Side-chain swaps in a nanobody against a MarR family regulator

The target was a MarR family winged helix-turn-helix transcriptional regulator from Actinomycetes: MSSRKRVGEQIADVMQELIAAAVLTNERIARSVGLNVVDFQTYGVLVRHGGPMTPGQLAQITELPSSTTTRVLDRLEAKGMVRREPDPDDRRKTWVHAVPFDHPGAGAAYASILRQMEEVNAGFTVAELETVVRYLDAVKHVR

The starting nanobody, numbered sequentially rather than by an antibody scheme, was: QVQLVESGGGLVQPGRSLRLSCAASGYNIGYFLVAWYRQAPGKQRELVASIKTYGITYYADSVKGRFTISRDNGKNTVYLQMNSLKPEDTAVYYCNVKIPNYWGQGTQVTVSS

Here is the predicted structure of the unmutated complex.
Amino acid sequence: MSSRKRVGEQIADVMQELIAAAVLTNERIARSVGLNVVDFQTYGVLVRHGGPMTPGQLAQITELPSSTTTRVLDRLEAKGMVRREPDPDDRRKTWVHAVPFDHPGAGAAYASILRQMEEVNAGFTVAELETVVRYLDAVKHVR
Amino acid sequence: QVQLVESGGGLVQPGRSLRLSCAASGYNIGYFLVAWYRQAPGKQRELVASIKTYGITYYADSVKGRFTISRDNGKNTVYLQMNSLKPEDTAVYYCNVKIPNYWGQGTQVTVSS
């Protein structure tokens, strides 16, 4: 078996394990803050966007039905994690803002993960890490 | 844990510029989406600008074209360049990392004749 084929198979195996671990981690953290995984993931989309979004934009990215998106936003707003405001120039348009949410357990979990990643990264050269970035950036578009 | 320290605020005349800095310690800030918020007296804290890990930025309409957010990961610092300052920009400006949720202490910006 060629080195390229062998390494490609190793990447596929590791990626599946990584994805499974990430899903389980997010499920644990969501439960720790009193959210189901869909609500937590939707909040994450909004936060990673870096600015306000319409419910339609959220529904598109999450691939959730509009009715589900509304229920998610209602629950998040009730927990103080989002704020909805009408557009000042178009009262029919609503902007959803992420409200920064402080939960000691969730914060500690993310901080621990990032510290562990820094320790892992220290075992690689900068050139190796740059290759990893290039590869991950290339594959994030695969559907 | 992350500590965020803002600096660069002050009293300036309208039309002038200020550059705010948010220096982080305890973590590599390059892993985070970083935002600047501001809060004027009697108002809710509002998002001003944000910058993602790969340099993608967001600006509130009230500051677009006048403010620029940037980061220098080598110095573990995020900046807000504020040009053409107006009296309505008067506020306490806060640096924020949303996940985990950390805030700085804030720096006052006053734009007044």

All structures and binding outcomes described here were computed, and none was measured experimentally.

The first design was F32W+I56T. In the binder, F32 of CDR1 lay against target L114, while I56 of CDR2 had no consistent partner. The pair was predicted to improve binding and became the parent sequence. W32 still met L114 and T56 remained free, so the broader indole may have covered the leucine better, although neither swap was tested alone.

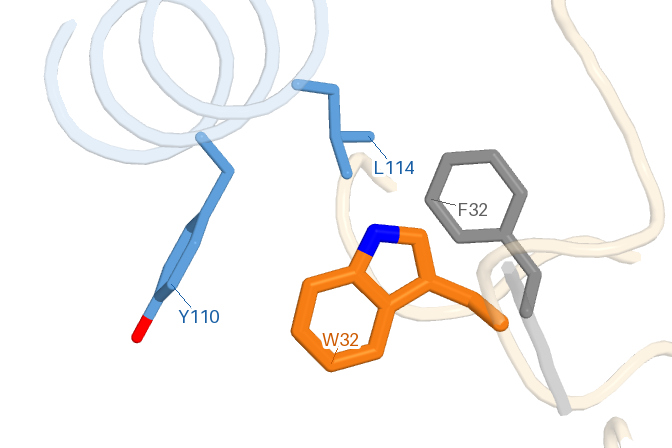
F32W beside target Y110 and L114, with the old side chain in gray, the new one in orange and target residues in blue. Dashes in these pictures mark polar contacts in a single prediction; a bond that most other predictions lack is treated as absent in the text.

W32Y+L33W next altered neighbouring CDR1 residues that touched target L114 and G50, respectively. Predicted binding was much weaker, and the parent sequence was kept. No reliable binding pose emerged; tryptophan may have fitted poorly against the G50 loop, but the tyrosine could also have contributed.

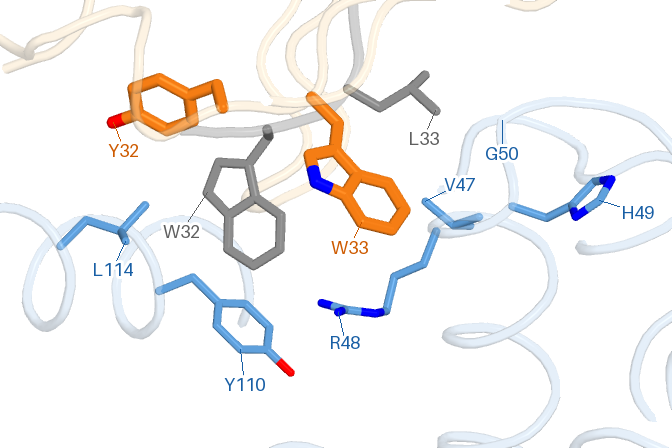
W32Y+L33W with target V47, R48, H49, G50, Y110 and L114.

In Y58S+N101Y, the original CDR2 tyrosine rested on target G50, G51 and P52, and the CDR3 asparagine on target F101 and D102. The design was predicted to be strongly deleterious and was dropped. It could not be placed with confidence. Glycines and proline offer a good surface for an aromatic ring, which serine probably could not cover.

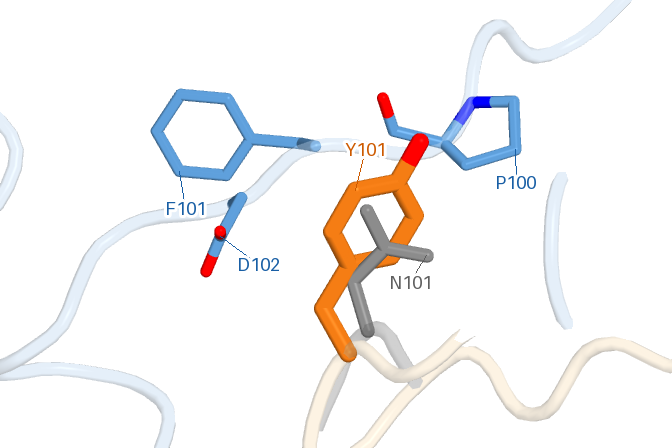
N101Y laid onto the parent pose, near target P100, F101 and D102.

L33W+I99F enlarged the leucine beside target G50 and the CDR3 isoleucine contacting target V47 and Y110. Predicted affinity decreased sharply, so neither swap was retained. The binding geometry was uncertain. A second loss involving L33W cast suspicion on that swap without clearing I99F.

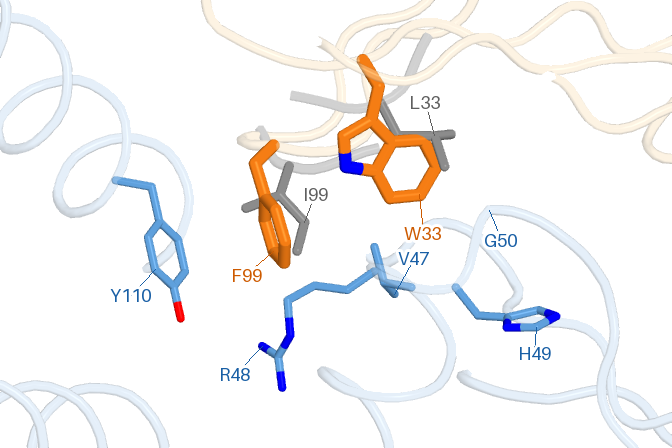
L33W+I99F among target V47, R48, H49, G50 and Y110.

L33Y+Y58S changed two binder residues on the same target loop, the leucine at G50 and the tyrosine along G50 to P52. These swaps were predicted to impair binding severely and were discarded. No dependable complex was obtained, but the recurrence of Y58S was consistent with a need for its ring.

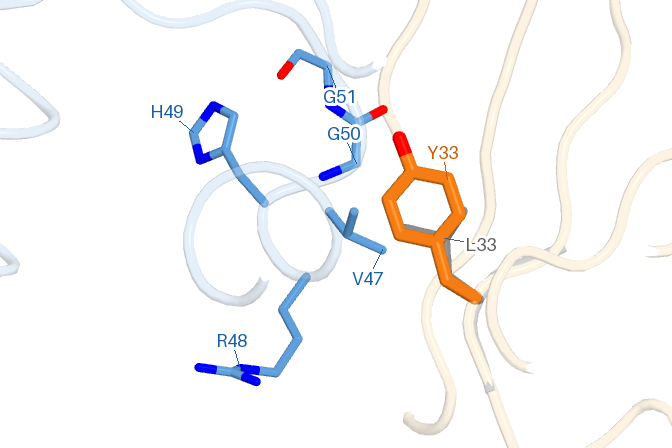
L33Y superimposed on the parent pose, with target V47 through G51.

N28T+L33I+S50D followed. Binder N28 only grazed target E118, whereas L33 and S50 both touched target G50, the serine also hydrogen bonding to its backbone. Predicted binding was far weaker, leaving the parent sequence unchanged. The pose was unresolved. If the serine donated its bond to a carbonyl, a charged aspartate could not have replaced it, though the other swaps may also have mattered.

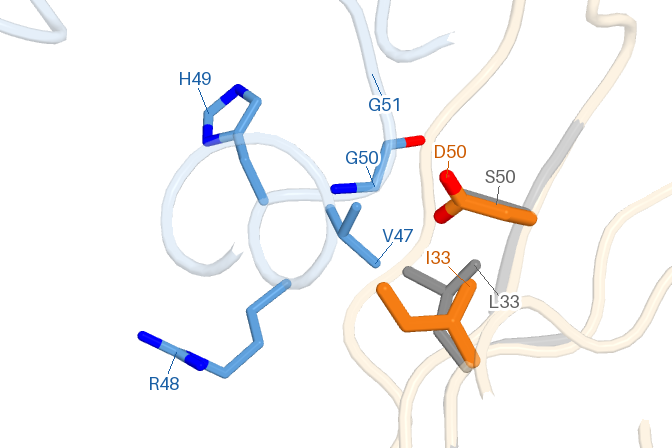
L33I+S50D laid onto the parent pose, beside target V47 through G51.

W32L+K52R+Y58N replaced the rings lying on target L114 and the G50 loop, along with a lysine that rested on target H49 and hydrogen bonded to the R48 backbone. A large decrease in predicted affinity ruled this design out. Without a trustworthy pose, the loss of aromatic surface at both sites was only a plausible explanation.

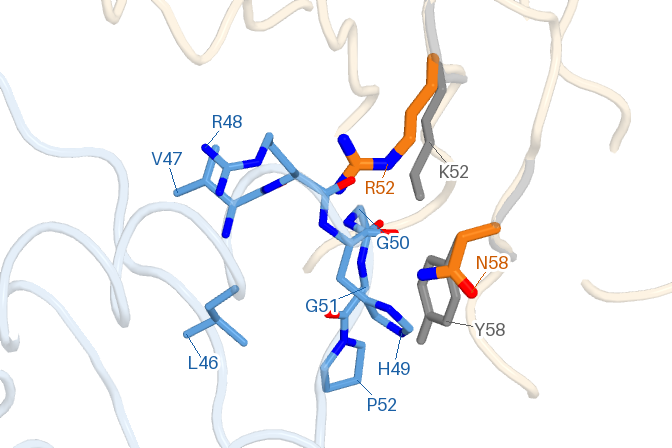
K52R+Y58N overlaid on the parent pose, with target L46 through P52.

In Y54L+P100R, binder Y54 had only brushed target V133, and binder P100 had sat against target G107. The combination was predicted to be highly deleterious and was not carried forward. No convincing pose was found. A long, charged arginine may have suited this helical surface poorly, or removing proline may have altered CDR3.

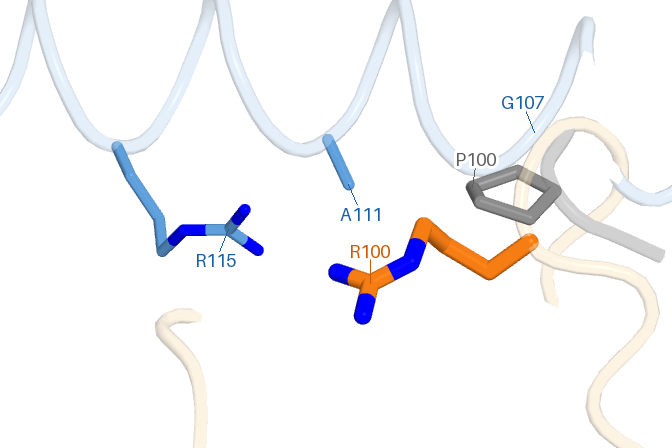
P100R near target G107, A111 and R115.

L33F+N101V revisited the leucine at target G50 and the asparagine at target F101 and D102. It was predicted to be neutral, and the parent sequence stayed. Binder F33 reached target V47 and R48, while V101 touched target P100, F101 and D102. Position 33 could therefore hold a ring in this pairing, which argued against a simple ban on larger side chains.

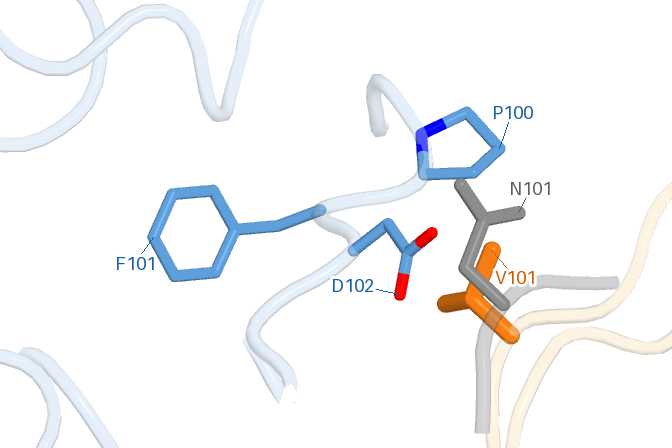
N101V alongside target P100, F101 and D102.

K98T+P100W+N101H changed CDR3 residues that contacted, in order, target V47, G107, and the F101 and D102 pair. Predicted affinity increased, and this design became the parent sequence. Binder T98 had no stable contact, but W100 settled among target V33, F40, Y43, M81, F101, A106 and Y110, with a main-chain hydrogen bond to the H103 backbone. Binder H101 hydrogen bonded to target D102 and lay against P104. The unchanged binder Y102 also gained contacts with target G107 and A111, including a bond to the G107 backbone. Burial of the indole in a largely hydrophobic, aromatic pocket was an attractive explanation, although the three swaps were not separated.

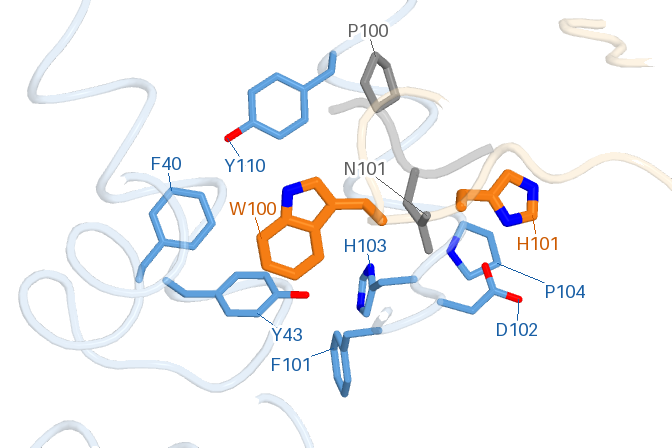
P100W+N101H with the old binder laid onto the new pose, showing target F40, Y43, F101 through P104, and Y110.

I99G+Y102S shortened two CDR3 side chains. The isoleucine had touched target Y43, V47 and P100 and shared a backbone hydrogen bond with F101; the tyrosine had covered target G107 and A111 and bonded to the G107 and A108 backbones. Predicted binding was essentially unchanged, and the swaps were not adopted. Binder G99 kept the backbone bond, S102 hydrogen bonded to target D102, and L33 gained contact with target R48. These interactions may have offset the lost packing.

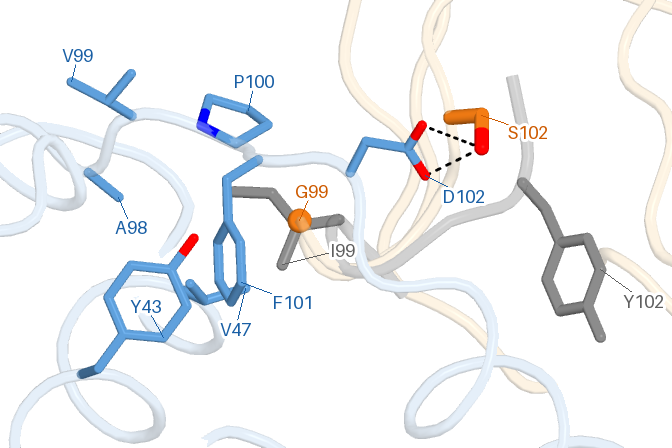
I99G+Y102S with target Y43, V47 and A98 through D102.

G26H+K52R replaced a glycine in marginal contact with target R115 and the lysine that lay on target H49, now bonding to the backbones of both R48 and H49. The predicted effect was neutral, so the parent sequence stood. Binder H26 remained peripheral, and R52 only skimmed R48 and H49. The lysine's bonds thus seemed dispensable here, pointing toward the other swaps in W32L+K52R+Y58N as the source of that loss.

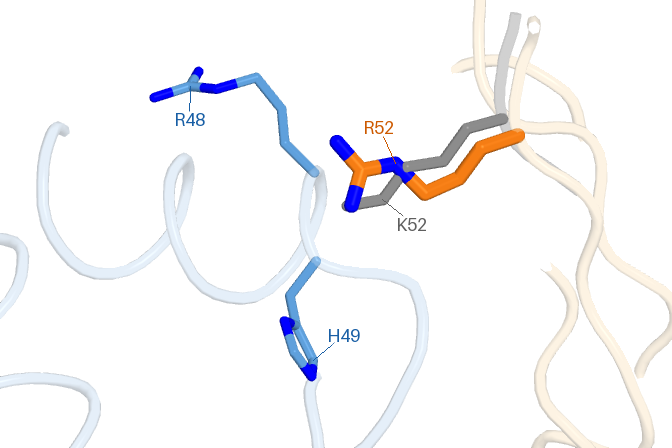
K52R next to target R48 and H49.

Y27S+Y54Q removed two binder tyrosines, the first against target L114 and the second scarcely reaching target V133. The design was predicted to be beneficial and became the parent sequence. Neither new residue held a steady contact. Elsewhere, binder W32 gained target A111 and L33 gained target R48, while Y102 lost its bond to the target G107 backbone. The binder may have settled differently, but the contacts did not clearly explain the gain.

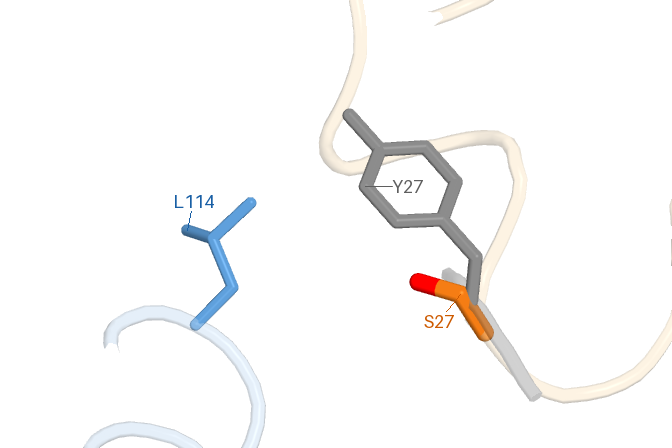
Y27S beside target L114.

N28T+W100G+H101N altered an asparagine with no consistent partner, the tryptophan in the pocket, and the histidine at target D102 and P104. Predicted binding became much weaker, and the design was set aside. Binder T28 hydrogen bonded to target E118, but G100 hardly reached target G107, and N101 touched target P100, F101 and D102 without the histidine's bond. Binder T98 picked up target V47, while I99 exchanged target Y43 and P100 for Y110. Emptying the pocket was probably costly, though its share could not be isolated.

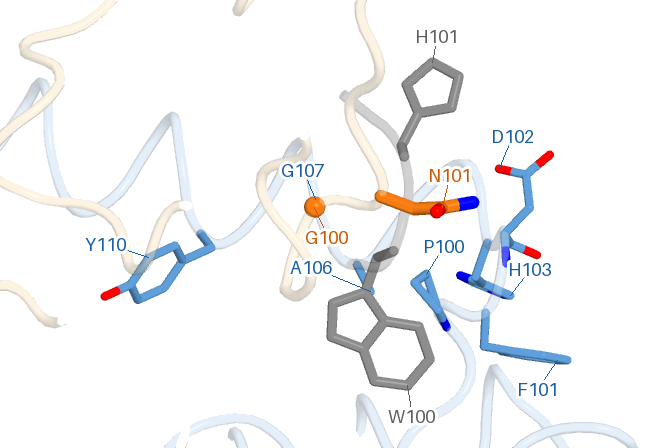
W100G+H101N with target P100 through H103, A106, G107 and Y110.

Y58L+H101N exchanged the ring along target G50 to P52 and the histidine bonded to target D102. It was predicted to impair binding greatly and was rejected. No pose could be assigned with confidence. Every design lacking Y58 had fared badly, suggesting that even leucine could not replace its flat surface, but H101N had also appeared in the preceding loss.

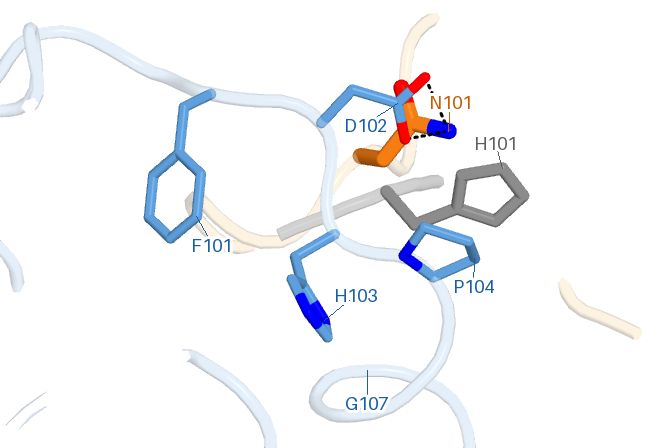
H101N near target F101 through P104 and G107.

The best design overall carried Y27S+F32W+Y54Q+I56T+K98T+P100W+N101H. Its predicted binding was far stronger than that of the starting nanobody, with moderate confidence in the modelled interface.

Its sequence was: QVQLVESGGGLVQPGRSLRLSCAASGSNIGYWLVAWYRQAPGKQRELVASIKTQGTTYYADSVKGRFTISRDNGKNTVYLQMNSLKPEDTAVYYCNVTIWHYWGQGTQVTVSS

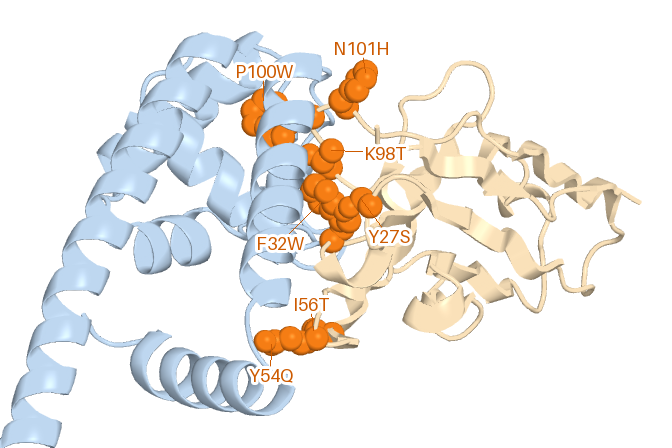
The final complex, with the target in pale blue, the binder in pale orange and side chains differing from the start as orange spheres.

Taken together, the predictions favored tryptophan at binder position 100 to fill the pocket around target F40, Y43 and Y110, with histidine at 101 to hydrogen bond to target D102. They also favored aromatic binder residues Y31 and W32 on the target helix bearing L114, and a ring at 58, a small hydroxyl at 50 and leucine at 33 along target R48 to P52. Binder framework residues Y37 and W103 covered target P100 but were never varied. Binder positions 52, 99 and 102 tolerated some change, and 27 and 54 did not need rings. Although always judged in combination, the swaps to avoid were those placing glycine or arginine at 100, a non-aromatic residue at 58, aspartate at 50, tyrosine or leucine at 32, or tryptophan, tyrosine or isoleucine at 33.